The starting design is a nanobody modelled against an IraD/Gp25-like domain-containing protein, or possibly just one domain of it.

Target: MALGLYRGYSTYEYQRNKTFKLTDIELVKMDLLNHIYTRKGERVMMPNFGTRIPDLAFEPLDQLTLDILEEDLRTVIAFDPRVRLLNLTIIPYYDNNAVIASARLLYIELNITGNLDLNITFEGTQ

Starting nanobody: DVQLQASGGGSVQAGGSLRLSCVASQNISNFNRMGWYRQVPGSQRERVALIHYNRPYYAGSVEGRFTISRDNAKNSIYLQMNNLKPEDSAVYYCRAGRDRDYWGQGTQVTVSS

Residues are numbered sequentially along each chain, not by an antibody scheme. Every structure and outcome here comes from computer prediction, with nothing measured in the lab.

The nanobody's CDR2 lies against a helical part of the target. Its H52, Y53 and Y57 touch target residues including R52, D55, L64 and I68, and its R55 pairs with target E71. Nearby, binder R33, R47 and R95 converge on E59 in a target loop, while binder D99 pairs with target R39. Each mutant is built from the best design so far, called the parent, and compared with it.

## Mutant 1: L50Y and Y53N

The bottom line on L50Y with Y53N is poorer predicted binding. Both mutations are in CDR2, where L50 grazes target L64 and I68, and Y53 rests on target R52 and hydrogen-bonds to D55. Asparagine may be too short to do both jobs, and tyrosine may crowd position 50. The mutant cannot be placed reliably, so these remain inferences.

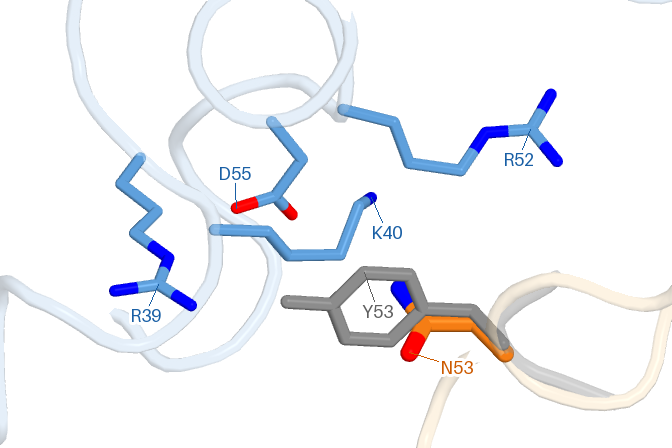
Y53N laid onto the parent's pose near target R39, K40, R52 and D55, with the old side chain gray, the new one orange and target residues blue. Only one of the repeated predictions is pictured each time, with dashes for its possible hydrogen bonds; the discussion ignores those that don't recur across predictions.

## Mutant 2: Y57L and R95G

For this binder, Y57L with R95G is predicted to hinder binding. Y57 in CDR2 hydrogen-bonds to target R52 and E71 and lies against L64, D67 and I68. R95 in CDR3 reaches target E59 and the backbone of F58. Neither new side chain can make those polar contacts, though without a dependable pose the blame cannot be divided.

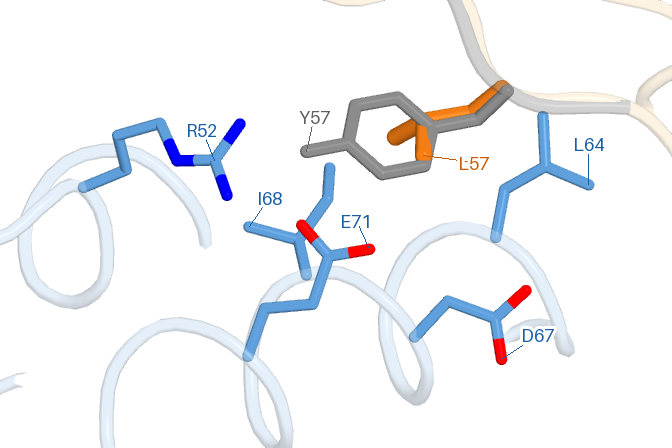
Y57L overlaid on the parent's pose, with target R52, L64, D67, I68 and E71.

## Mutant 3: Y57R and D99P

The Y57R, D99P mutant is expected to bind the target less well. Arginine at 57 could in principle pair with target E71, but it brings positive charge close to target R52. Proline removes the CDR3 carboxylate that pairs with target R39 and constrains the loop. The binding geometry is left uncertain.

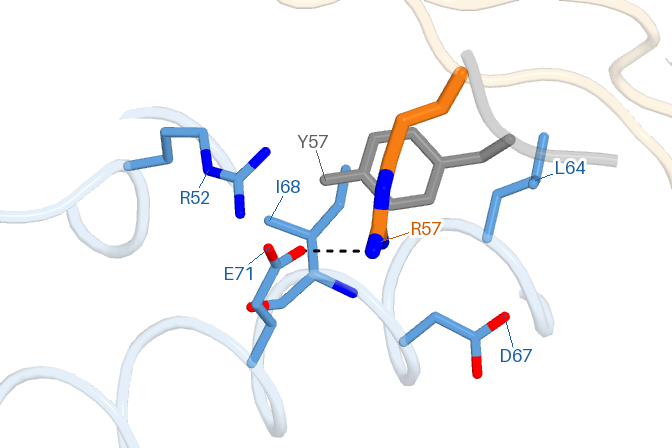
Y57R among target R52, L64, D67, I68 and E71.

## Mutant 4: L50S and Y58W

The computed effect of L50S with Y58W is reduced target engagement. Both CDR2 positions sit at the edge of the contact, with L50 brushing target L64 and I68, and Y58 only L64. Such light contacts do not explain the loss, and no trustworthy pose emerges. These side chains may help support the binder's own loop.

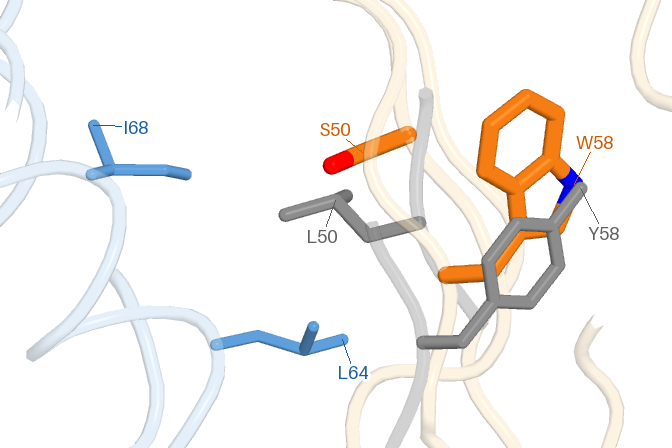
L50S and Y58W beside target L64 and I68.

## Mutant 5: Y53W and Y57F

The mutant carrying Y53W and Y57F is predicted to engage the target less strongly than the parent. Both positions stay aromatic, but lose the hydroxyls suited to bonding with target D55 (from Y53) and target R52 and E71 (from Y57). Its placement is unresolved, but the result suggests that a ring alone is not enough at one or both sites.

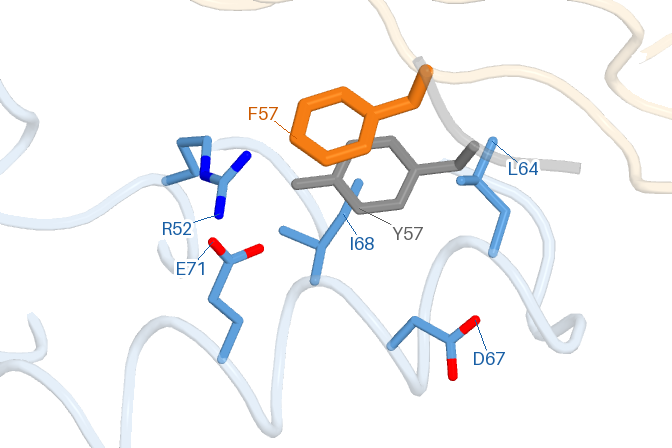
Y57F with target R52, L64, D67, I68 and E71.

## Mutant 6: R55H and D99G

With R55H and D99G in place, modelled binding is worse than the parent's. Binder R55 forms a salt bridge with target E71, and D99 does so with target R39. Histidine is shorter and mostly neutral, and glycine has no side chain, so both pairings are probably lost. The model does not settle on a pose.

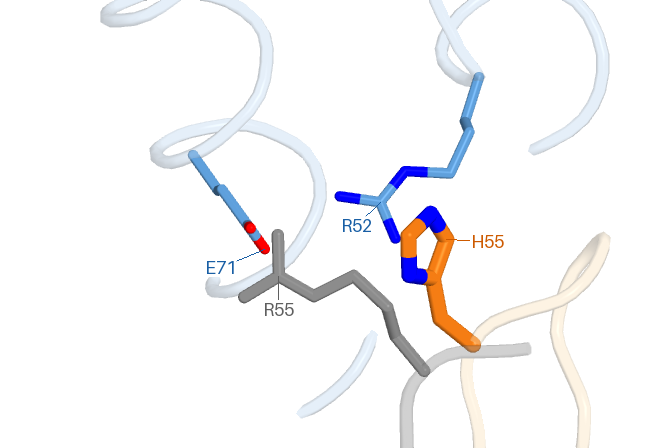
R55H near target R52 and E71.

## Mutant 7: Y53F and Y57K

For Y53F with Y57K, the prediction comes down to poorer binding. Phenylalanine could still lie on target R52 but cannot hydrogen-bond to D55. Lysine replaces the broad ring against target L64 and I68 with a flexible, charged chain. Either could contribute, and the predicted complex is too uncertain to say more.

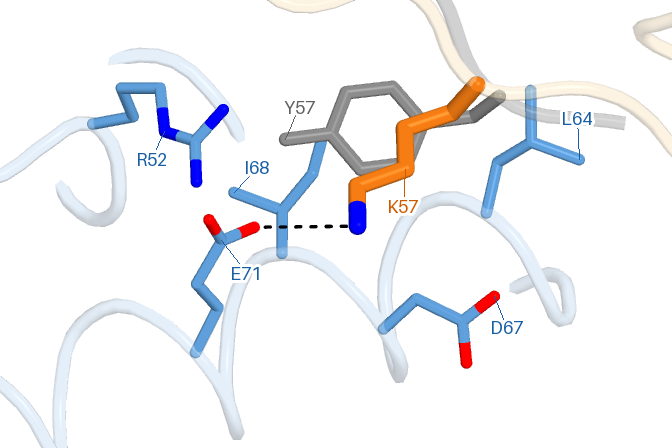
Y57K alongside target R52, L64, D67, I68 and E71.

## Mutant 8: R33H and Y57S

Together, R33H and Y57S hinder computed binding. R33 in CDR1 sits near the like charge of target R39, but also forms a salt bridge with E59 that histidine is unlikely to keep. Serine retains a hydroxyl at 57, yet is probably too short to reach target R52 and E71. No reliable arrangement is found.

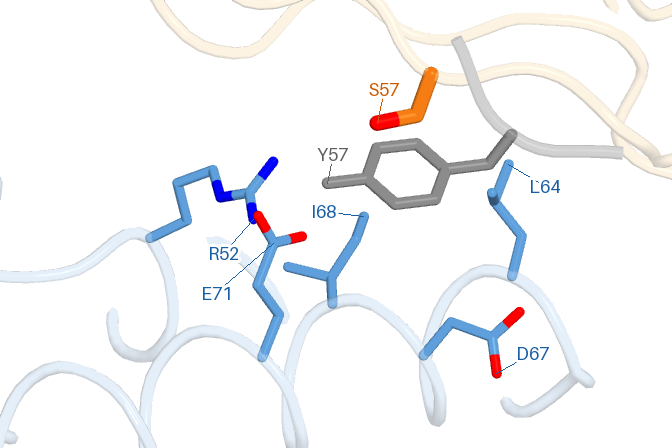
Y57S facing target R52, L64, D67, I68 and E71.

## Mutant 9: R33Y and L50I

The R33Y, L50I mutant should bind more weakly, according to the model. Tyrosine gives up the charge that pairs with target E59, and isoleucine shifts the branching of a side chain that skims target L64 and I68. The lost charge is the more obvious suspect, but the pose is doubtful and neither mutation is tested alone.

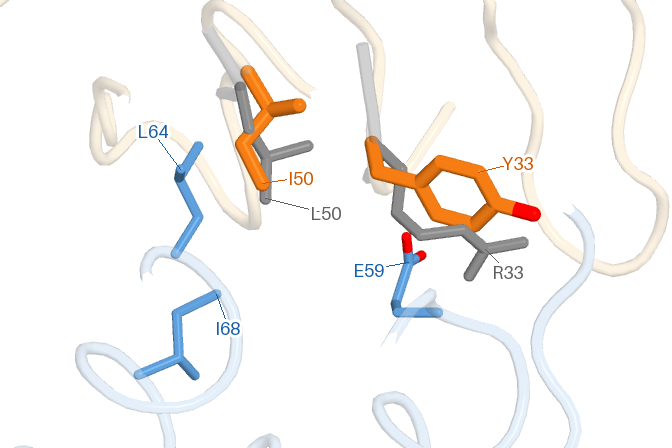
R33Y and L50I superposed on the parent's pose, with target E59, L64 and I68.

## Mutant 10: L50F and R55N

Predicted engagement is reduced by L50F with R55N. Phenylalanine adds bulk beside target L64 and I68, while asparagine cannot keep the salt bridge to target E71. Again the binder has no clear placement. Every mutant altering L50 so far has fared worse, always with a second mutation present.

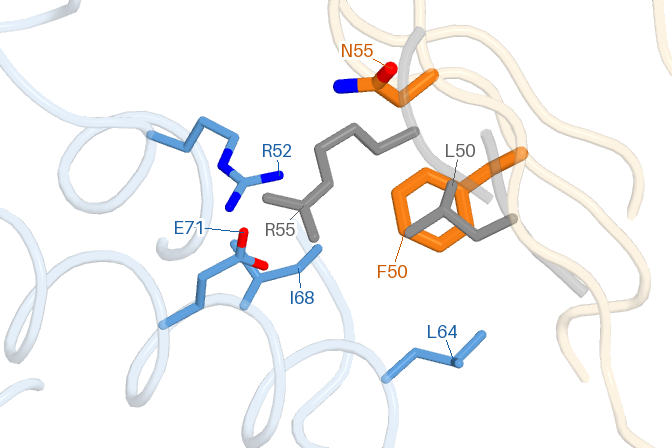
L50F and R55N near target R52, L64, I68 and E71.

## Mutant 11: R55K and Y58E

The R55K, Y58E mutant is predicted to engage the target more strongly than the parent. K55 keeps the salt bridge to target E71 and no longer shows the close approach to target R52 that arginine did. Keeping the attraction while easing repulsion would also fit the poorer results with histidine and asparagine here.

E58, like the tyrosine it replaces, only brushes target L64, but its added negative charge may contribute too. Both mutations are carried forward in the new parent.

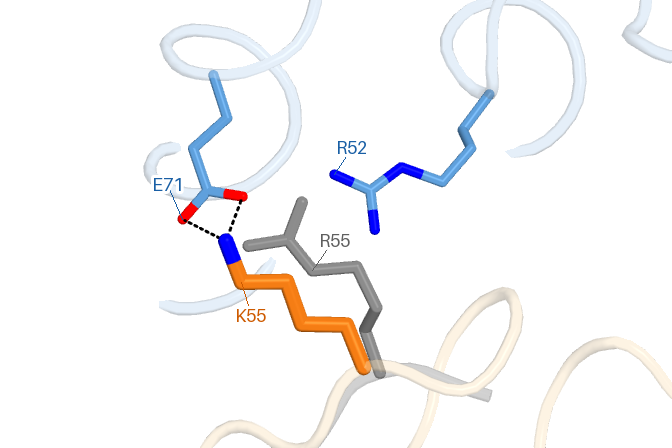
R55K with target R52 and E71.

## Mutant 12: Y53R and Y57L

With Y53R and Y57L in place, modelled binding is far worse than the new parent's. Y53 lies against target K40, R52 and D55, so arginine there would meet positive neighbors as well as an acid. Leucine cannot reproduce the hydrogen bonds from Y57 to target R52 and E71. Both explanations are tentative, as the pose is unreliable.

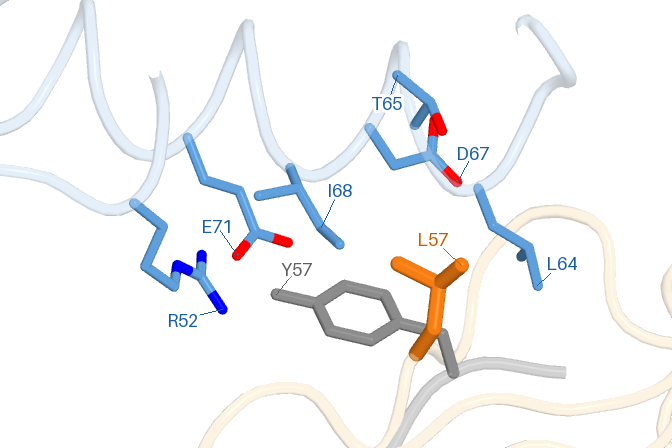
Y57L laid onto the parent's pose, with target R52, L64, T65, D67, I68 and E71.

## Mutant 13: H52R and E58F

The bottom line on H52R with E58F is much poorer predicted binding. Binder H52 nestles against target R52 and I68, and its backbone hydrogen-bonds to that arginine. A positive side chain plausibly suits neither neighbor. E58F also removes the newly acquired charge near target L64. No convincing pose is available to separate the effects.

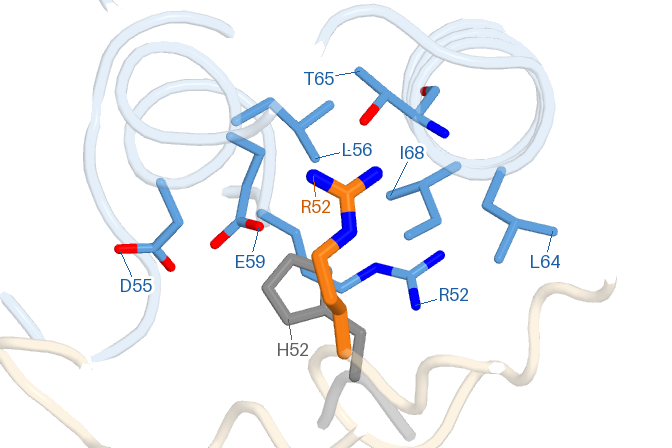
H52R overlaid on the parent's pose, with target R52, D55, L56, E59, L64, T65 and I68.

## Mutant 14: Y57W and D101N

For this binder, Y57W with D101N is expected to hinder binding. Neutralizing D101 in CDR3 should relieve its repulsion with target E59. Tryptophan, however, is larger than tyrosine and lacks the hydroxyl suited to target R52 and E71. The binder's placement is uncertain, and any benefit of D101N may be masked.

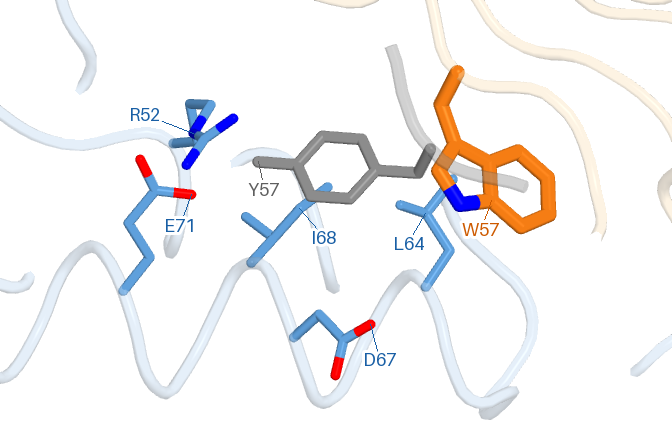
Y57W among target R52, L64, D67, I68 and E71.

## Mutant 15: R95N and R98T

The R95N, R98T mutant is predicted to bind about as well as the parent. In CDR3, R95 pairs with target E59 and touches T125, while R98 makes a backbone hydrogen bond to target R39 despite their like charges. Neither replacement keeps a steady target contact, and binder Y57 stops resting on target E71.

Close like-charge approaches also disappear, from binder R98 and R33 to target R39 and from binder D101 to target E59. Lost attraction and relieved repulsion may roughly cancel. The parent is kept.

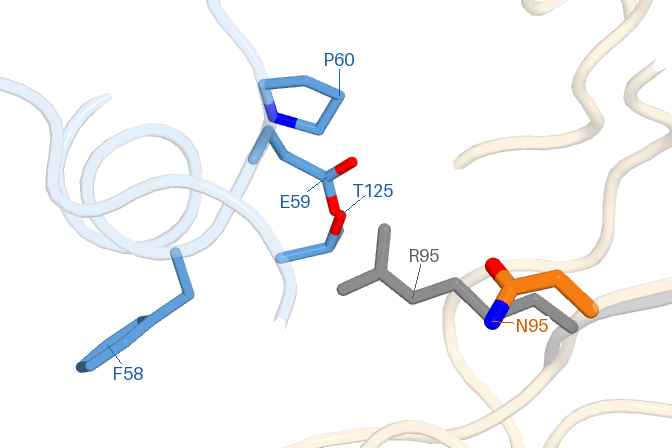
R95N near target F58, E59, P60 and T125.

## Mutant 16: N30S and H52F

The computed effect of N30S with H52F is greatly improved engagement. F52 keeps the backbone hydrogen bond to target R52 and the packing against R52 and I68, and now reaches target D55 and L56 too. A larger, nonpolar ring seems to fill this spot better than histidine, which also fits the poor showing of arginine.

Elsewhere, binder Y57 no longer rests on target E71, and binder D101 loses its close approach to target E59. Position 30 in CDR1 has no consistent target contact before or after, so H52F is the likelier cause, though it is not isolated. Both mutations are kept.

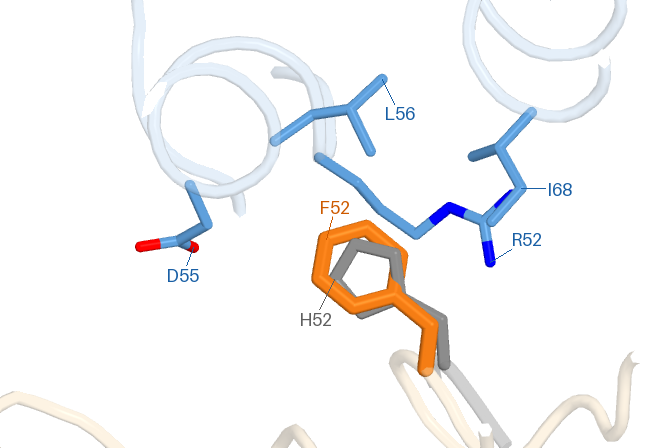
H52F against target R52, D55, L56 and I68.

## What this target asks of a binder

The best design carries N30S, H52F, R55K and Y58E. It is predicted to bind far better than the start, with moderate confidence in the modelled interface.

Final nanobody: DVQLQASGGGSVQAGGSLRLSCVASQNISSFNRMGWYRQVPGSQRERVALIFYNKPYEAGSVEGRFTISRDNAKNSIYLQMNNLKPEDSAVYYCRAGRDRDYWGQGTQVTVSS

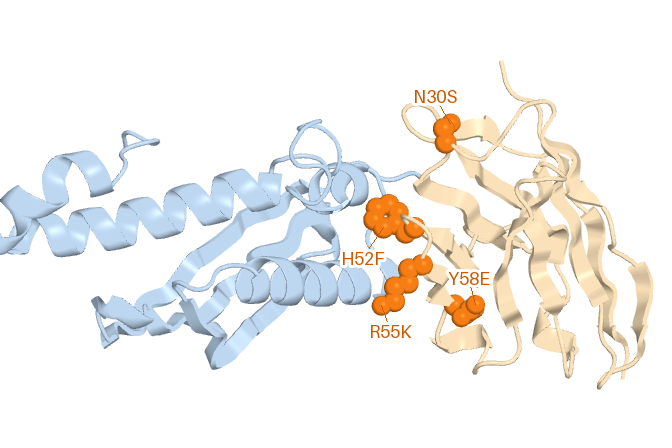
The final complex, with the target pale blue, the binder pale orange and side chains that differ from the start as orange spheres.

Because the mutations come in pairs, advice on single positions is inferred. On the target's helices, the predictions favor an aromatic CDR2: a nonpolar ring at binder 52 against target L56 and I68, and tyrosines at 53 and 57 that combine packing with hydrogen bonds to target D55, R52 and E71. Binder 55 suits a positive side chain for target E71, with lysine preferred when accompanied by E58.

Around the target's loops, the favored design keeps complementary charges. Binder R33 pairs with target E59 and D55, framework R47 with target E59 and D62, and D99 with target R39. R47 is never varied, while R95 and R98 can be replaced together with little predicted change.

The predictions argue against replacing either contact tyrosine, even with another aromatic, or disturbing binder L50. They also disfavor removing the charges at binder 33, 55 and 99, and placing arginine at binder 52, 53 or 57, close to the target's own R52.